The target was a bacterial PPC domain-containing protein.

Target sequence: MEAKRISDKLWVVKLSPGEDILEGLAVFAREKGVGGFVNGIGAVKEPELGYFDLAEKSYKKKKFDGEFELLSLSGNISFSDNEPLVHVHAILGKNDFSTIGGHLFSAEVSVTAEIIIIPWDMNELSRTEDQETRLKLWKLCD

Starting minibinder sequence: NKERRFRRFARRVIRLARKLGYKNDRVLYRALRGRGVYNFKEAIDYYRRMRRRSRGEDRKVYSLLEAISSVYYNKYQ

This is the structural model for those sequences.
């Protein structure tokens, strides 16, 4: 993983083949002490996607075989119980140009992941457990 | 299977720590099993304690391992 601060409001992060997107972003957030808005592109393999089933209050998960274009990596990094929580969704391109997408649980970088981060201090955005969903959701009001 | 998932995590943690240049074998290769760490929540707690007791390079490595453990905890809740 390589990261460069190109301005006071902007980081760029490059992940290399063999690195996991969720692990890379969590490590970045811990090292720099920041959360932030995440946007990126690249190429991945063996992605694991989720869809939140509201009736069951749990994720339906599926791991897909093969390689994909990372057409969209979008989300944010916040901190929960002093640990980085990476919340990202992905849109993935297949070799026939159809797409799949969902909540991203893991994906191994196959060629590169090129990610822009607009940072905020780690204490600026927190999450609390929502009793209806049991998900850790943003807490914007005190 | 939770044990299989945790063993895969433990092997990955060791590989990542070596890539980052950390060479304290007692922490990486023996500590998780010999220190009562059997799941991802316990791994977070262990690495957080070690981070708080450490300085310099060791503190950096424990901080990264703590963050990675939280990814796996959130994944397999």
């Amino acid at each position: 993983m390589e990261a460069k601060r190109i301005s006071d409001k902007l980081w760029v992060v490059k992940l290399s083949p063999g690195e996991d997107i969720l692990e890379g972003l969590a490590v970045f957030a811990r090292e720099k002490g920041v959360g932030g808005f995440v946007n990126g592109i690249g190429a991945v393999k063996e992605p694991e996607l989720g869809y939140f089933d509201l009736a069951e209050k749990s994720y339906k998960k599926k791991k897909f075989d093969g390689e994909f274009e990372l057409l969209s990596l979008s989300g944010n990094i916040s901190f929960s119980d002093n640990e980085p929580l990476v919340h990202v969704h992905a849109i993935l391109g297949k070799n026939d140009f159809s797409t799949i997408g969902g909540h991203l649980f893991s994906a191994e970088v196959s060629v590169t992941a090129e990610i822009i981060i607009i940072p905020w201090d780690m204490n600026e955005l927190s999450r609390t457990e929502d009793q209806e969903t049991r998900l850790k959701l943003w807490k914007l009001c005190d | 299977n939770k044990e299989r998932r945790f063993r895969r995590f433990a092997r990955r943690v060791i590989r990542l720590a070596r890539k980052l240049g950390y060479k304290n074998d007692r922490v990486l290769y023996r500590a998780l099993r010999g220190r009562g760490v059997y799941n991802f929540k316990e791994a977070i707690d262990y690495y957080r304690r070690m981070r708080r007791r450490s300085r310099g390079e060791d503190r950096k490595v424990y901080s990264l391992l703590e963050a990675i453990s939280s990814v796996y905890y959130n994944k397999y809740q």

All structures and all effects on binding described here were computed, not measured.

With asparagine in place of the binder's Arg12 and arginine in place of Glu66, predicted binding suffered greatly. In the parent, Arg12 in helix 1 formed a salt bridge with target Glu23, which asparagine cannot do, and Glu66 in helix 4 lay against the like-charged target Glu83. The variant had no reliable pose, so neither mutation could be singled out.

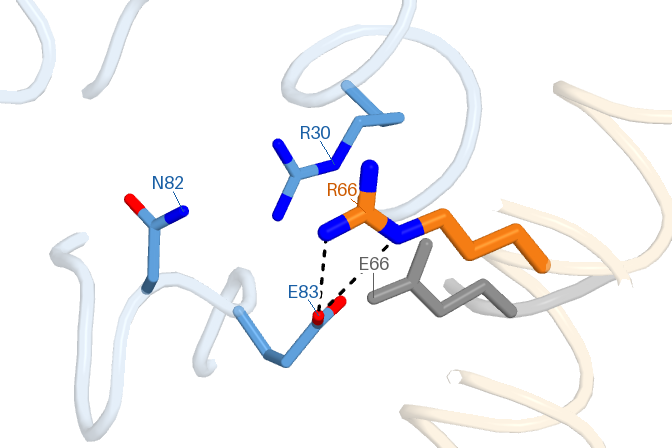
Arginine in place of Glu66 near target Arg30 and Glu83, with the old side chain gray, the new one orange and target residues blue. Only one of the repeated predictions is pictured each time, with dashes for its possible hydrogen bonds; some don't hold up in repeat predictions, and the text doesn't count them.

Given glutamate in place of Tyr72 and histidine in place of Lys75, the binder was predicted to bind far less readily. Both lie in helix 4, where Tyr72 had hydrogen-bonded to target Glu23 and Lys75 had paired with target Glu48. No dependable complex emerged, plausibly because one acid now faced another and histidine is mostly uncharged.

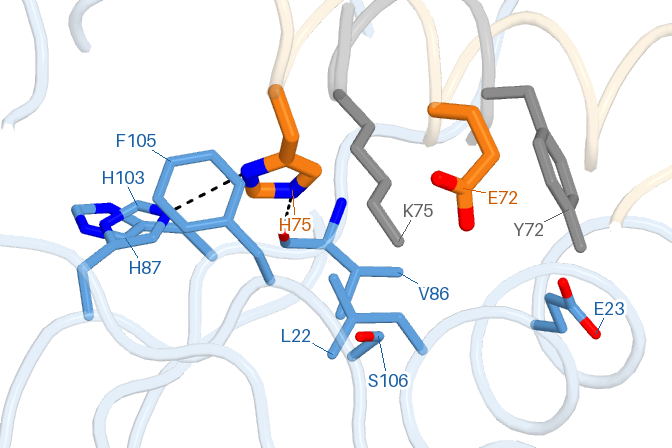
Glutamate in place of Tyr72 and histidine in place of Lys75, with target Glu23, Phe105 and Ser106.

Histidine in place of Arg12, arginine in place of Glu66 and phenylalanine in place of Tyr72 left a much weaker predicted binder. Its position on the target was uncertain, but the mutations removed both the charge and the hydroxyl that had engaged target Glu23.

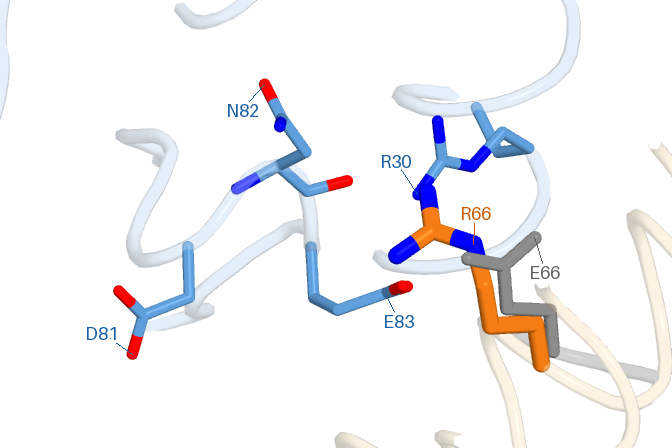
Arginine in place of Glu66, overlaid on the parent's pose near target Arg30 and Glu83.

The variant with tryptophan in place of Arg12 and arginine in place of Ser70 was modelled to engage the target far less strongly than the parent. It could not be placed with confidence. Tryptophan gave up the salt bridge to target Glu23, and arginine may have been too bulky where Ser70, in helix 4, had rested against target Glu83.

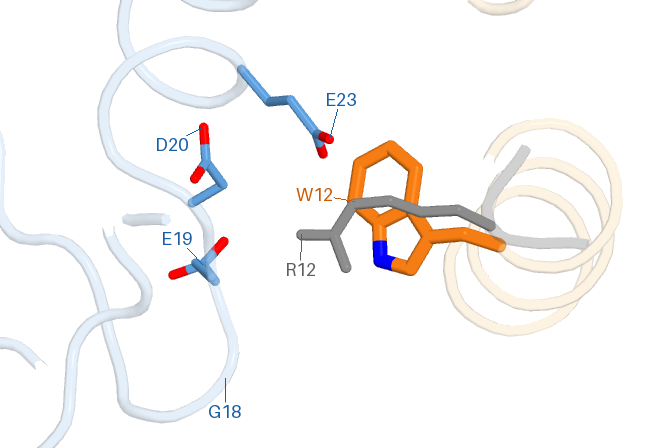
Tryptophan in place of Arg12, overlaid on the parent's pose near target Asp20 and Glu23.

Methionine in place of Phe6 and arginine in place of Leu64 brought a predicted affinity gain. Position 6 in helix 1 made no lasting target contact in either form. Arg64 in helix 4 kept leucine's packing on target Val27 and Glu31 and added a salt bridge to the latter, the likely source of the gain. This variant became the parent.

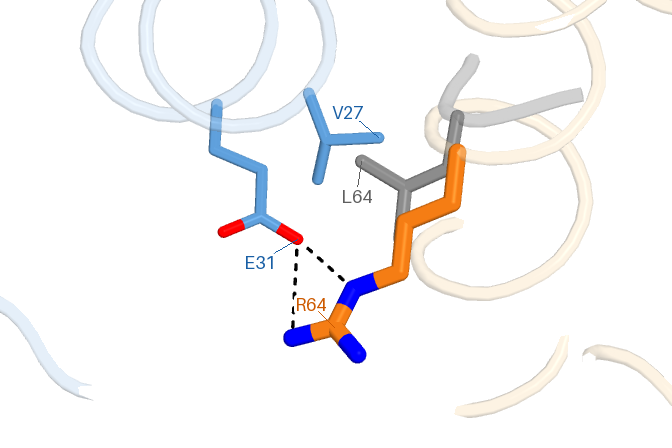
Arginine in place of Leu64, with target Val27 and Glu31.

With arginine in place of Tyr38, alanine in place of Asp58 and glutamine in place of Glu66, predicted binding declined. Loop position 38 and helix 4 position 58 stayed clear of the target. Gln66 exchanged a like-charge contact with target Glu83 for a hydrogen bond, but gave up this parent's salt bridge to target Arg30. The binder's Arg48 also lost its hydrogen bond to the backbone of target Asp81.

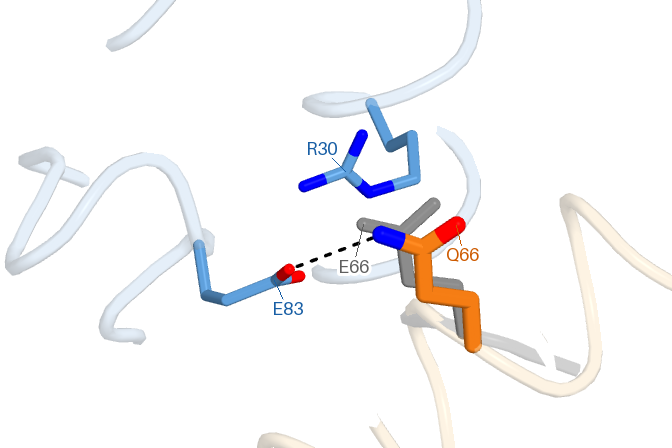
Glutamine in place of Glu66, with target Arg30 and Glu83.

Carrying arginine in place of Ser63 and leucine in place of Glu66, the binder was expected to bind much less readily. Ser63 in helix 4 had only grazed target Arg30, which Glu66 had bridged. No credible pose was found, perhaps because a positive charge arrived beside Arg30 just as its acidic partner was removed.

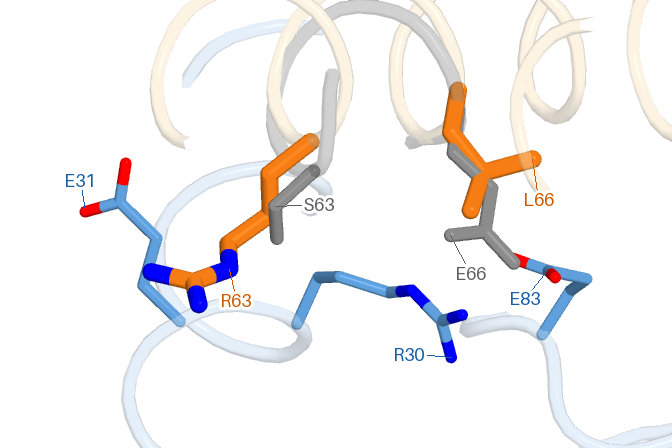
Arginine in place of Ser63 and leucine in place of Glu66, with target Arg30, Glu31 and Glu83.

Phenylalanine in place of Tyr47, glutamine in place of Glu66 and phenylalanine in place of Asn74 made a much stronger predicted binder. Position 47 in helix 3 remained off the interface. Asn74 in helix 4 had only brushed target Pro84 and Leu85, whereas Phe74 packed against both and against Ser80 and Glu83. Gln66 again hydrogen-bonded to target Glu83, and Arg48 again lost its backbone bond. Since Gln66 had also appeared in a weaker variant, the ring's cover of a nonpolar patch was the likelier cause. All three mutations were carried forward.

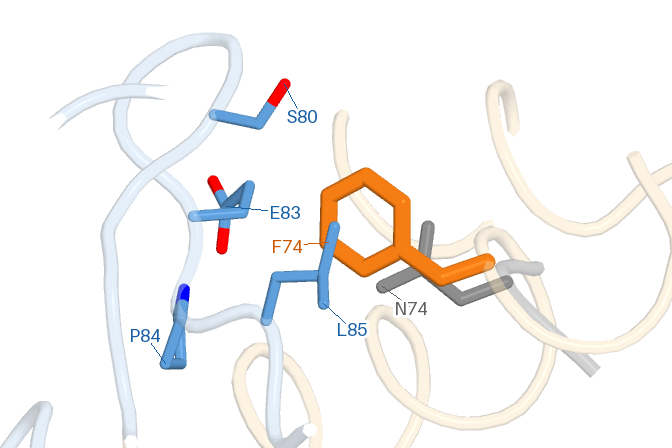
Phenylalanine in place of Asn74, with target Ser80, Glu83, Pro84 and Leu85.

The variant with valine in place of Ala67 and phenylalanine in place of Lys75 engaged the target less strongly than the parent in the prediction. Val67 in helix 4 kept alanine's contacts with target Ala26, Val27 and Arg30 and reached Pro84, but the binder's Ser70 and Phe74 lost theirs with that proline, suggesting crowding. Phe75 gave up the salt bridge to target Glu48, although the binder's Arg8 formed one instead.

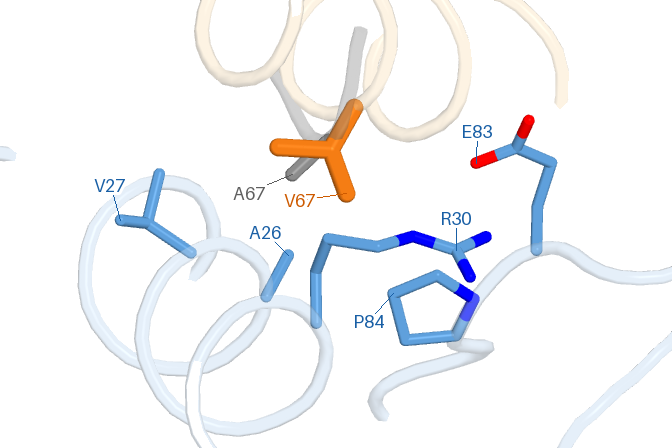
Valine in place of Ala67, with target Ala26, Val27, Arg30 and Pro84.

Lysine in place of Ser63 and isoleucine in place of Ser70 caused a large predicted affinity loss. No trustworthy pose was obtained. Isoleucine lacks the hydroxyl that probably made Ser70's hydrogen bond to the backbone of target Pro84, and lysine may have been repelled by target Arg30.

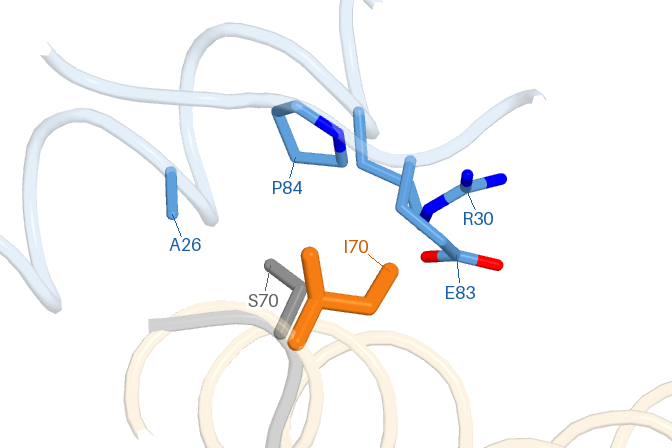
Isoleucine in place of Ser70, overlaid on the parent's pose near target Glu83 and Pro84.

With arginine in place of Ser63 and glutamate in place of Tyr72, computed binding fell sharply. Arg63 packed on target Arg30 and Glu31, going beyond serine's glancing contact. Glu72, however, replaced the hydrogen bond to target Glu23 with a like-charge contact, a probable penalty, and the binder's Lys75 lost its salt bridge to target Glu48.

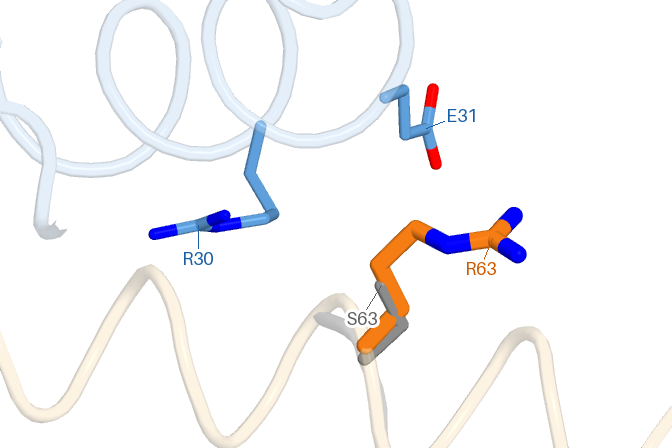
Arginine in place of Ser63, with target Arg30 and Glu31.

Given threonine in place of Asn39 and glutamine in place of Glu42, the binder was predicted to bind more readily. Neither site, in a loop and helix 3 respectively, held a target contact before or after. The binder's Arg12 gained a hydrogen bond to the backbone of target Gly18 and a salt bridge to target Glu108, though the contacts did not reveal how the mutations led to this. The variant became the parent.

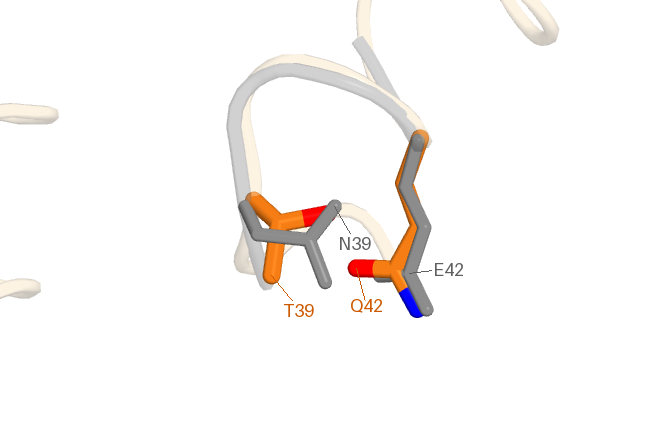
Threonine in place of Asn39 and glutamine in place of Glu42, with no target residue close enough to draw.

Phenylalanine in place of Arg64 and glutamate in place of Gln77 left a weaker predicted binder. Phe64 still packed on target Val27 but could not pair with Glu31, consistent with the earlier benefit of arginine. At the binder's C-terminus, Glu77 lost faint contacts with target Asp81 and Lys136. Arg12 also lost its two new interactions.

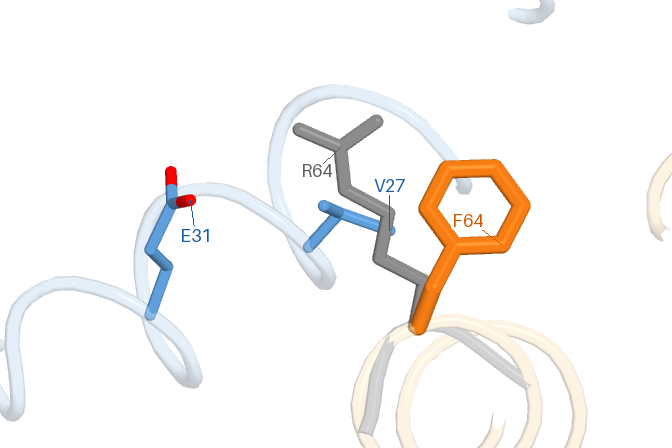
Phenylalanine in place of Arg64, with target Val27 and Glu31.

The variant with leucine in place of Tyr73 and glutamate in place of Phe74 was predicted to engage the target far less strongly than the parent. Leu73 in helix 4 lost tyrosine's hydrogen bond to target Asp81. Glu74 formed a salt bridge with target Lys136 but gave up packing on Ser80, Glu83 and Pro84, apparently a poor exchange. Arg12 again lost target Gly18 and Glu108.

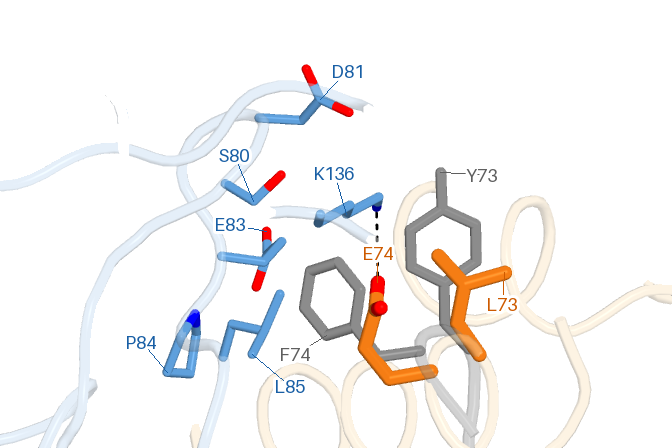
Leucine in place of Tyr73 and glutamate in place of Phe74, with target Asp81, Pro84, Leu85 and Lys136.

Glutamine in place of Arg64, leucine in place of Tyr72 and arginine in place of Lys75 produced a steep predicted affinity loss. The variant had no reliable pose. Position 75 stayed positive, but the charge paired with target Glu31 and the hydroxyl bonded to target Glu23 were both gone.

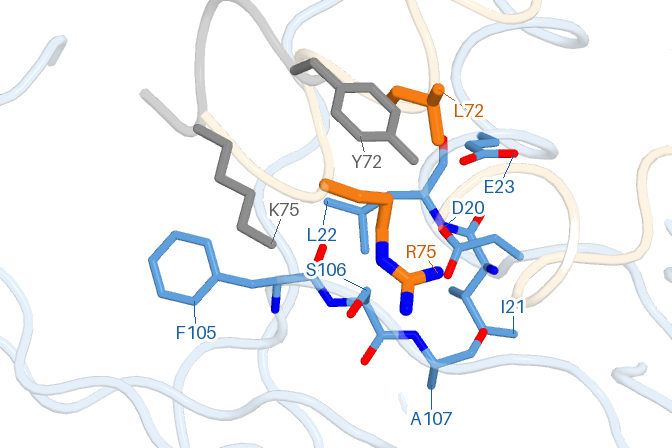
Leucine in place of Tyr72 and arginine in place of Lys75, overlaid on the parent's pose near target Glu23 and Phe105.

With leucine in place of Arg12 and phenylalanine in place of Tyr72, predicted binding suffered heavily. Both new side chains merely skimmed target Glu23. Its salt bridge and hydrogen bond disappeared, as did Arg12's links to target Gly18 and Glu108, suggesting that nonpolar bulk could not replace polar partners here.

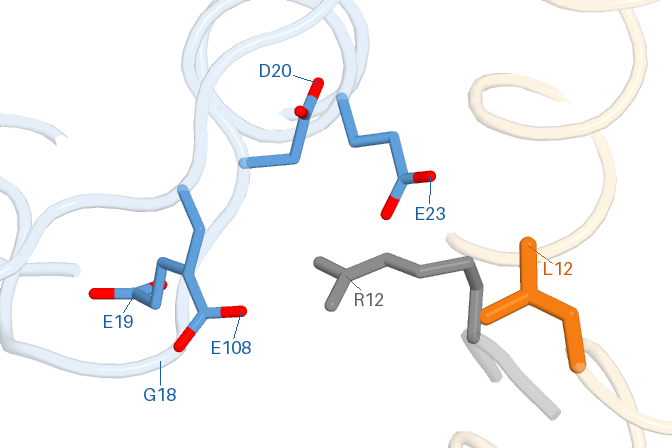
Leucine in place of Arg12, with target Gly18, Glu23 and Glu108.

The best design carried Met6, Thr39, Gln42, Phe47, Arg64, Gln66 and Phe74. It had a confidently modelled interface and was predicted to bind far better than the starting design.

Final sequence: NKERRMRRFARRVIRLARKLGYKNDRVLYRALRGRGVYTFKQAIDYFRRMRRRSRGEDRKVYSRLQAISSVYYFKYQ

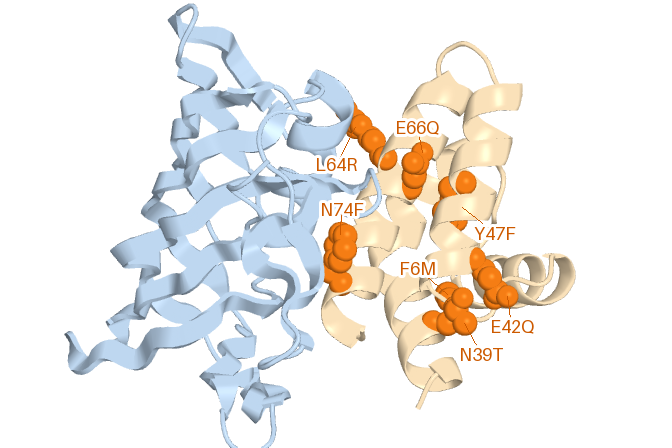
The final complex, with the target pale blue, the binder pale orange and side chains that differ from the start as orange spheres.

No mutation was tested alone, so individual preferences were inferred. The predictions favored positive binder side chains opposite the target's glutamates: Arg12 at Glu23 and Glu108, Arg48 at Glu83, Arg64 at Glu31 and Lys75 at Glu48. They also favored binder hydrogen-bond donors, with Tyr72 at target Glu23, Tyr73 at target Asp81 and, less clearly, Gln66 at target Glu83. Nonpolar packing came from the binder's Ala67, Ile68 and Val71 along the target helix spanning Leu22 to Arg30, and from an aromatic ring at position 74 over target Pro84 and Leu85. The predictions argued against replacing the binder's Arg12 or Tyr72, enlarging Ala67 or Ser70, placing a positive charge at position 63 beside target Arg30, and putting an acid at position 72 or 74.